A nanobody against a clostridial anti-sigma factor antagonist

How can a small protein grip a surface that is partly charged, partly greasy and partly almost bare? This site, on an anti-sigma factor antagonist from Clostridia, is mostly helical and sets lysines and arginines beside leucines, serines and glycines. A binder has to accommodate them all without burying polar groups that have no partner.

Target sequence: MRLLHKKIGNTLVIRPEGELDMSVAEPFRQGVDQLLEQHPGCDLCLDLEAVSFIDSSGLGVILGRYKKLSATRLKMSICSPRPPVKRILELSGVMRIMPVYDSLEQLAQM

Starting nanobody: QVQLVETGGGLVQPGGSLRLSCTASGFDGDILEATWYRQAPGKQRELVAVILLLTGSTNYTDSVRGRFTISRDNTKNMVYLQMNSLKPEDTAVYYCNVDDADSWGQGTQVTVSS

Co-folded model of the target and the binder:
Amino acid sequence: MRLLHKKIGNTLVIRPEGELDMSVAEPFRQGVDQLLEQHPGCDLCLDLEAVSFIDSSGLGVILGRYKKLSATRLKMSICSPRPPVKRILELSGVMRIMPVYDSLEQLAQM
Amino acid sequence: QVQLVETGGGLVQPGGSLRLSCTASGFDGDILEATWYRQAPGKQRELVAVILLLTGSTNYTDSVRGRFTISRDNTKNMVYLQMNSLKPEDTAVYYCNVDDADSWGQGTQVTVSS
Repeated sequence: MRLLHKKIGNTLVIRPEGELDMSVAEPFRQGVDQLLEQHPGCDLCLDLEAVSFIDSSGLGVILGRYKKLSATRLKMSICSPRPPVKRILELSGVMRIMPVYDSLEQLAQM
Repeated sequence: QVQLVETGGGLVQPGGSLRLSCTASGFDGDILEATWYRQAPGKQRELVAVILLLTGSTNYTDSVRGRFTISRDNTKNMVYLQMNSLKPEDTAVYYCNVDDADSWGQGTQVTVSS
């Protein structure tokens, strides 16, 4: 899976698009890991502005990446989730373990 | 380093049941998600089931939905896969993983044959 990405400071920002569900969980995981390998030592932000839906499978990928980065003392965050996706992030507990920003501008000011 | 041990596989007839267990050790902090995968000979490893351990939320690949149940025992750091109504197509080596650890266990063989 090819993912749009850019760097802001020492943060790799990855922007998936569409629905993050069981059908794309493995390609999404592999795509994120590939970009992290190409940009070693970077923190990660997932820009969810273009994501319309996420289920337990997509959330599992997010949580797995969080644990992987934490093992090397790197940080993970999420930005720009649409309201339905933000609600899922709240209910799933993801917002308790990583920052969730309303916009990419908030990340850039850090 | 994370160590994963899968148990509970075996030979069963179609329609039978098995319960797989996953014991995870050597990890830092709390486990946030657990997964079961399976790999048939000559095929790629495929995702079967996921559980988010903060909430207990689950999901399954379509071919096992309604027949397989992933669950956990937080007091024993164990994850389970209950497999009911088994079909020959379920024949594979089953692997668990937690938090997408880079290491894998040996897996446990499930064979469904008449």

Nothing was measured: the structures were computed, and each swap's effect was inferred from the predicted interface. Residues are numbered sequentially along each chain, not by an antibody scheme. Swaps are always in the nanobody, and each mutant was compared with the parent sequence, the best design up to that point.

Mutant 1. Once E33Q+T55I+G56D was introduced, the predicted interaction strengthened. In CDR1, E33 had rested against target G60, and Q33 added a hydrogen bond to that glycine's backbone. An amide can donate such a bond, whereas a charged carboxylate cannot. In CDR2, I55 lay on target S92 as threonine had, and position 56 still made no lasting contact. The new bond was a plausible but unisolated cause, and all three swaps entered the parent sequence.

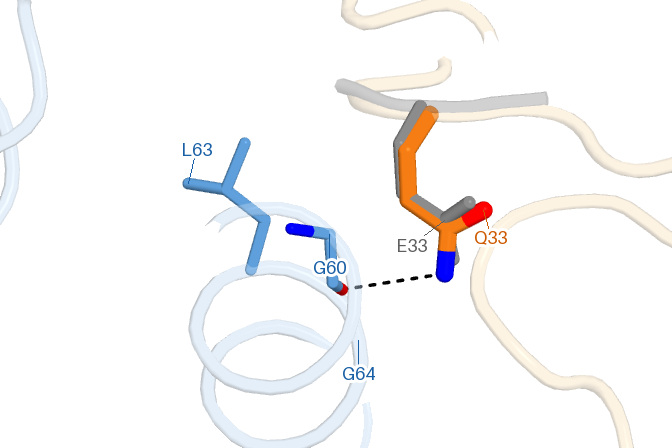
E33Q beside target G60, L63 and G64, with the old side chain gray, the new one orange and target residues blue. In every panel, a dashed line is a polar contact in that particular model; the text follows the consensus of the predictions, so the two can differ.

Mutant 2. D28Y+L52I+D99E had far lower predicted affinity than the parent sequence. The backbone of D28 had hydrogen-bonded to target K67, D99 in CDR3 had formed a salt bridge with the same lysine, and L52 in CDR2 had covered target S56 and L59. The mutant could not be placed reliably, so the damage could not be traced to one swap.

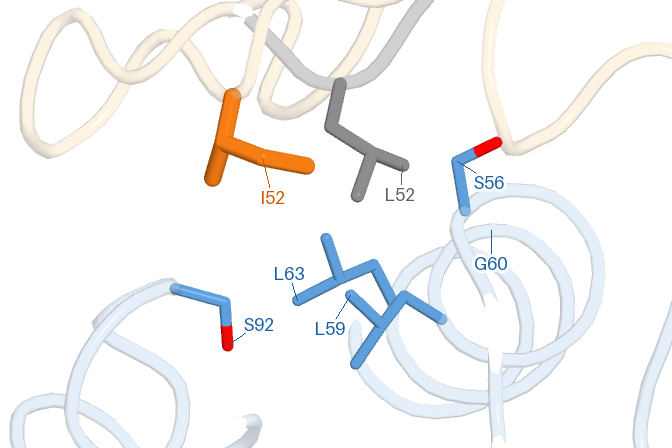
L52I among target S56, L59, G60, L63 and S92.

Mutant 3. The verdict on I31Y+L32F+S57D was a large predicted loss. Y31 grazed target K67 as isoleucine had, F32 added target I97 to leucine's contacts with L63, Y66 and K67, and D57 retained the hydrogen bond to target S56. Although nanobody D100 stopped leaning on target R65, the contacts hardly explained so steep a fall.

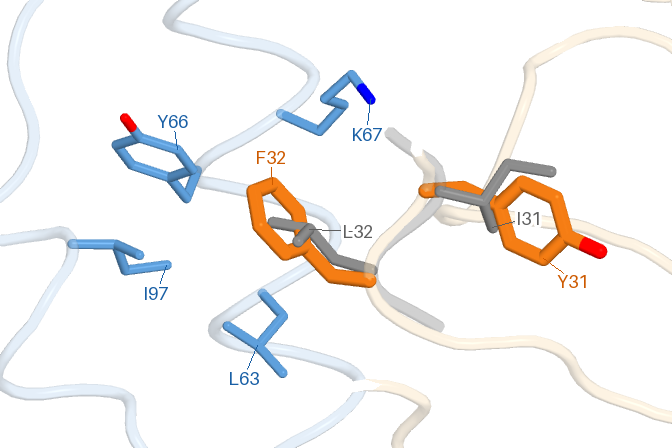
L32F and I31Y near target L63, Y66, K67 and I97.

Mutant 4. Following V50Y, the nanobody was predicted to bind far less tightly. V50, in CDR2, had sat against target S57, and the tyrosine version had no dependable pose. Since this swap came alone, the loss belonged to it: a large ring probably could not fit where a compact valine had.

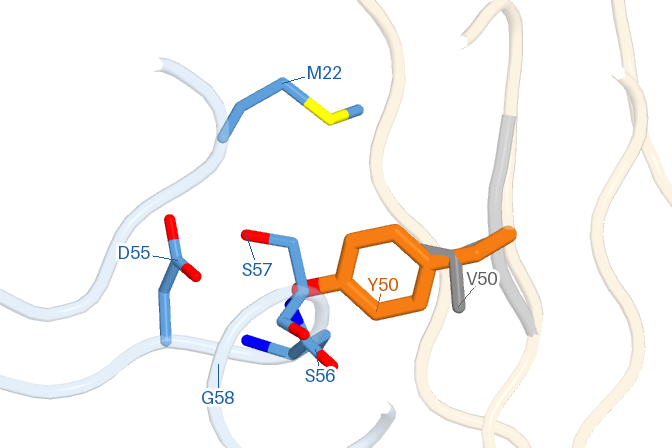
V50Y laid onto the parent's pose, near target M22, D55, S56, S57 and G58.

Mutant 5. For D102F, expected binding was much weaker than the parent's. D102, in CDR3, had formed a salt bridge with target K68, and with phenylalanine no convincing complex emerged. The swap both removed a charge and put a bulky, greasy ring beside a lysine, and this mutant could not separate those effects.

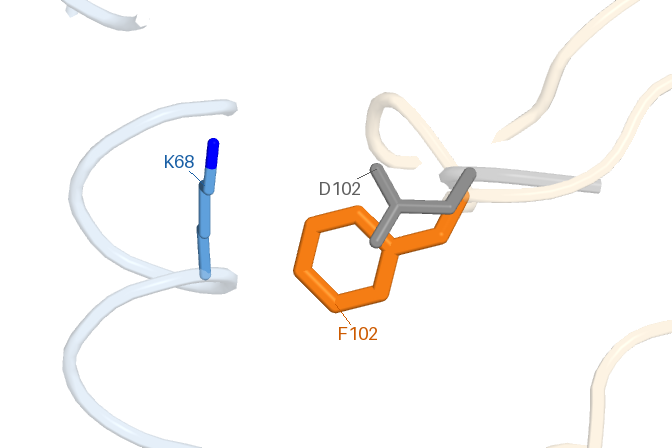
D102F beside target K68.

Mutant 6. Set against the parent sequence, L52Q+S57T was the weaker predicted binder. Q52 left leucine's place on target S56 and L59 for S92, and T57 lost the hydrogen bond to target S56. The nanobody shifted, exchanging its hydrogen bonds to target G60, E26 and K67 (from Q33, Y37 and D28) for bonds to target S56 and S57. A polar amide may have been a poor partner for L59, though either swap could have contributed.

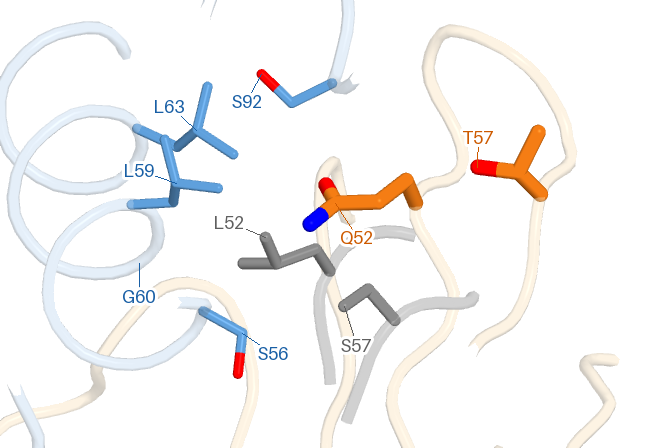
L52Q and S57T near target S56, L59, G60, L63 and S92.

Mutant 7. With D30T+D100T in place, the modelled interaction weakened sharply, and the pose became uncertain. D30 had bonded to target K67 through its backbone, while D100 had lain across target R29, G64 and R65, forming a salt bridge with R65. Removing an acid from between two arginines was a likely cost, but it was not tested alone.

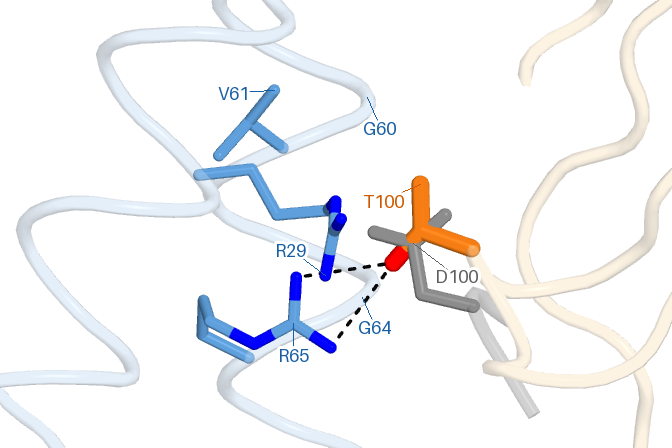
D100T among target R29, G60, V61, G64 and R65.

Mutant 8. L52Y+D102A had a predicted affinity similar to the parent's and was not kept. Y52 held on to target L59 and traded S56 for S92, while A102 gave up the bridge to target K68 and only brushed R29. As the pose shifted, Q33 moved its hydrogen bond from target G60 to S56, and framework Y37 and L47 lost links to target E26 and M22. The K68 bridge was thus dispensable here, hinting that the ring had been part of the trouble with D102F.

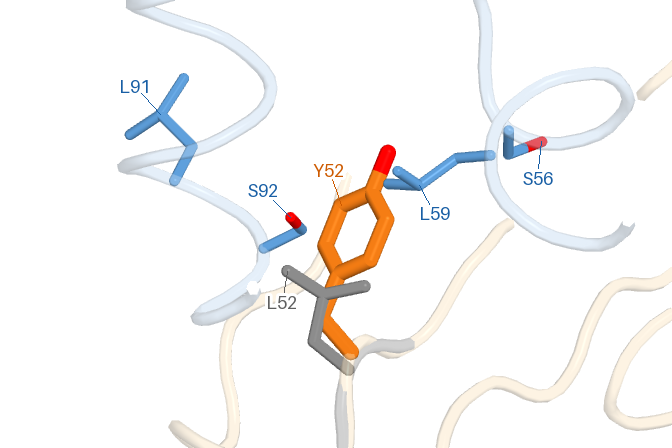
L52Y near target S56, L59, L91 and S92, with the old binder laid onto the new pose.

Mutant 9. D30E+L54F+D99T came out as a heavy predicted loss. In the parent, D30 and D99 had both held target K67, and L54 in CDR2 had rested on target G93. Threonine could not replace a salt bridge, and phenylalanine may have crowded the glycine, but without a trustworthy pose these remained guesses.

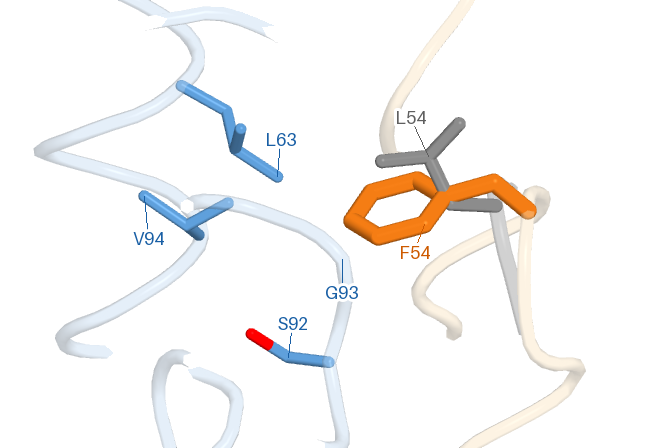
L54F near target L63, S92, G93 and V94.

Mutant 10. After D30R+D99E, binding was predicted to be far looser, with no settled pose. Both aspartates had engaged target K67. Arginine brought a like charge near that lysine, and glutamate kept the acid but lengthened its reach. D99E had also appeared in mutant 2, which made it a suspect without isolating it.

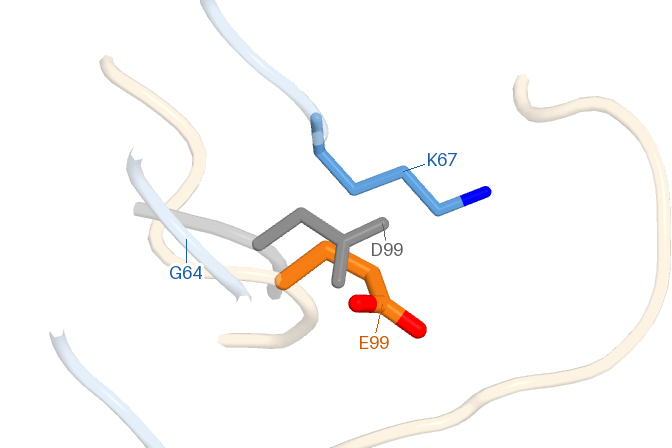
D99E beside target G64 and K67.

Mutant 11. We would have expected L32M+Q33S+L54Q to bind more weakly than the parent, going by the prediction. M32 kept leucine's contacts and reached target I97, and Q54 left target G93 to touch S92 and hydrogen-bond to R96. The shorter S33 lost the bond to target G60 and scarcely reached the helix. That loss may have outweighed the added contacts.

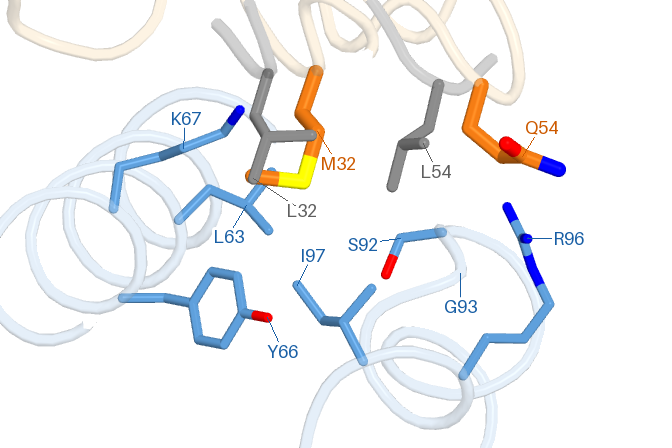
L32M and L54Q near target L63, Y66, K67, S92, G93, R96 and I97.

Mutant 12. Between T58S+D102E and the parent sequence, the mutant was the tighter predicted binder. S58, in CDR2, skimmed target S56 just as threonine had, E102 preserved the bridge to target K68, and nanobody N59 lost contact with target M22. Glutamate's extra length may have eased the bridge's geometry, but the contacts showed no clear cause. Both swaps were carried forward.

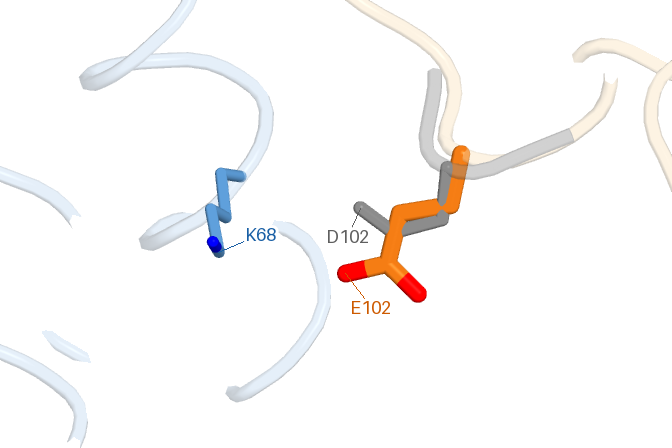
D102E beside target K68.

Mutant 13. Once I31L was made, the modelled interaction grew stronger, and the swap joined the parent sequence. I31 had no stable target contact at this stage, whereas L31 just reached target K67, and nanobody V50 regained contact with target S56. With so little direct contact, leucine may have helped by letting CDR1 settle differently.

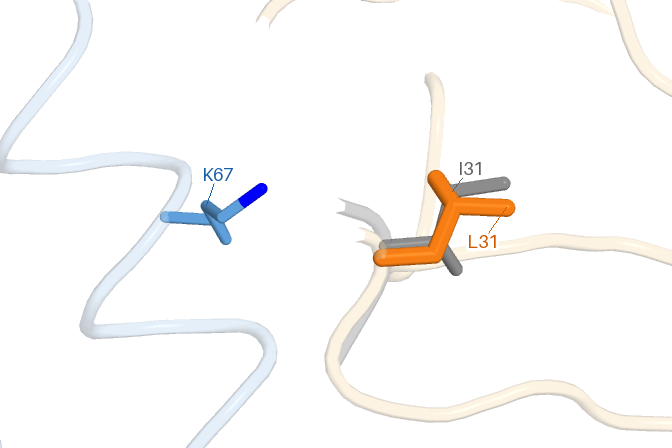
I31L beside target K67.

Mutant 14. Predicted affinity for L52N+S57T was far lower than the parent's. N52 gave up target S56 and L59 for a hydrogen bond to the backbone of target S92, and T57 lost its bond to target S56. The pose slid, and Q33 let go of the target G60 backbone. This echoed mutant 6, but both carried S57T, so the amides at position 52 could not take all the blame.

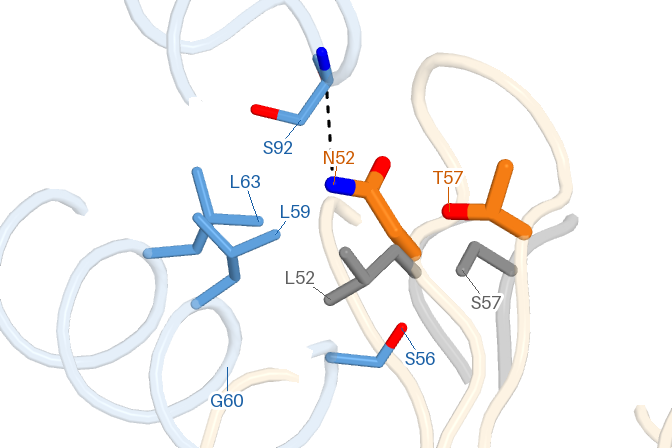
L52N and S57T near target S56, L59, G60, L63 and S92.

Mutant 15. For L32H+S58R+D100H, the computed verdict was a large loss. The nanobody adopted a different pose. H32 touched target G64 and K67 but abandoned L63, Y66 and I97; R58 went from grazing target S56 to grazing R96; and H100 lost aspartate's bridges to target R29 and R65. A hydrophobic anchor and a charged one had gone together, and either could have mattered.

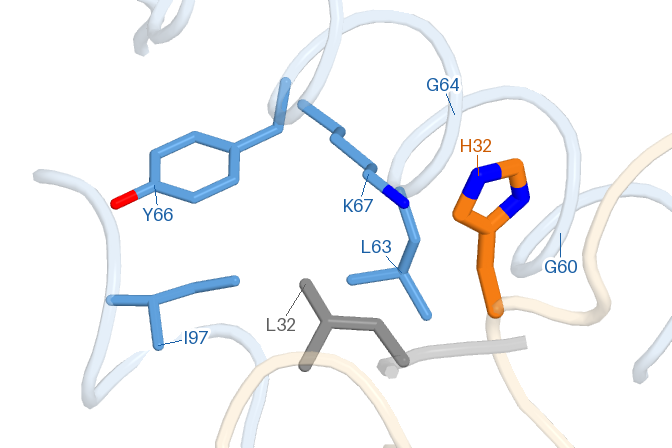
L32H among target G60, L63, G64, Y66, K67 and I97.

Mutant 16. Following D30Q+N59T, the nanobody was expected to bind more tightly, and both swaps were kept. Q30 maintained the bond to target K67, which ran through the backbone and needed no acidic side chain. In CDR2, T59 exchanged asparagine's contact with target M22 and hydrogen bond to D55 for packing against target S56 and S57. Compact threonine may have suited these serines, though its effect was not isolated.

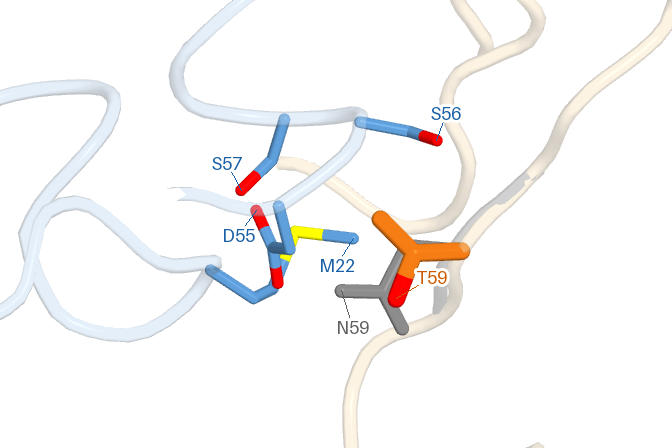
N59T near target M22, D55, S56 and S57.

Mutant 17. For L52Y+D56G+T59N, predicted binding was much weaker than the parent's. Y52 again traded target S56 for S92 while keeping L59, and the pose shifted. Position 56 still had no lasting contact, and the restored N59 found none either. Q33 moved from target G60 to S56, and L32 lost target I97. Because L52Y had been tolerated in mutant 8, the two reversions or the changed background probably contributed.

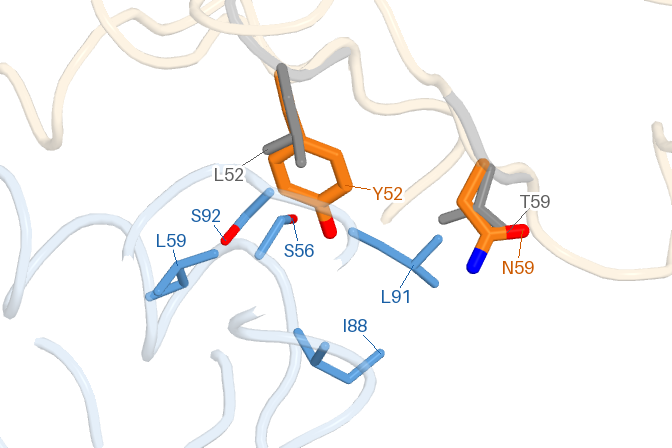
L52Y and T59N near target S56, L59, I88, L91 and S92, with the old binder laid onto the new pose.

The best design was mutant 16, which carried D30Q+I31L+E33Q+T55I+G56D+T58S+N59T+D102E. Its interface was modelled with confidence, and its predicted binding was far better than the starting nanobody's.

Final sequence: QVQLVETGGGLVQPGGSLRLSCTASGFDGQLLQATWYRQAPGKQRELVAVILLLIDSSTYTDSVRGRFTISRDNTKNMVYLQMNSLKPEDTAVYYCNVDDAESWGQGTQVTVSS

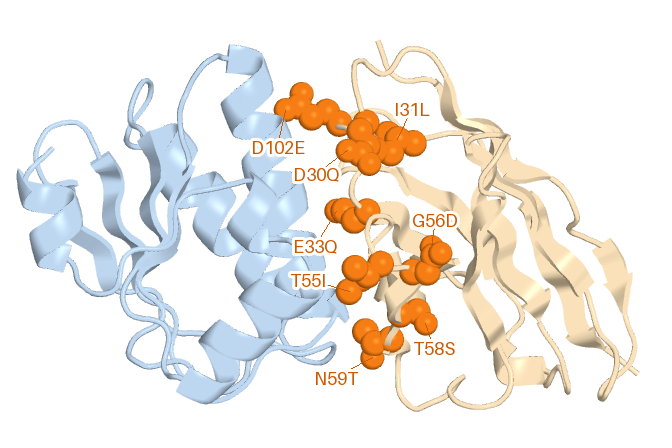
The final complex, with the target pale blue, the nanobody pale orange and side chains that differ from the start as orange spheres.

The predictions favored a binder that met the target's basic residues with CDR3 acids: D99 at K67, D100 between R29 and R65, and, less critically, E102 at K68. They favored leucines on the hydrophobic patches, with L32 on target L63, Y66 and I97, L52 on target L59, and L54 on target I97. Q33 supplied an amide for the backbone of target G60, position 30 offered its own backbone to target K67, and leucine beat isoleucine at neighboring position 31. Small side chains suited target S56 and S57, namely the nanobody's V50, S57 and T59, while framework Y37 and L47 met target E26 and M22.

The clearest things to avoid were tyrosine at position 50 and phenylalanine at 102, each tested alone. Combinations that altered D99, D100 or the nanobody's S57, or placed an amide at 52, also lowered predicted binding, although the individual culprits remained uncertain.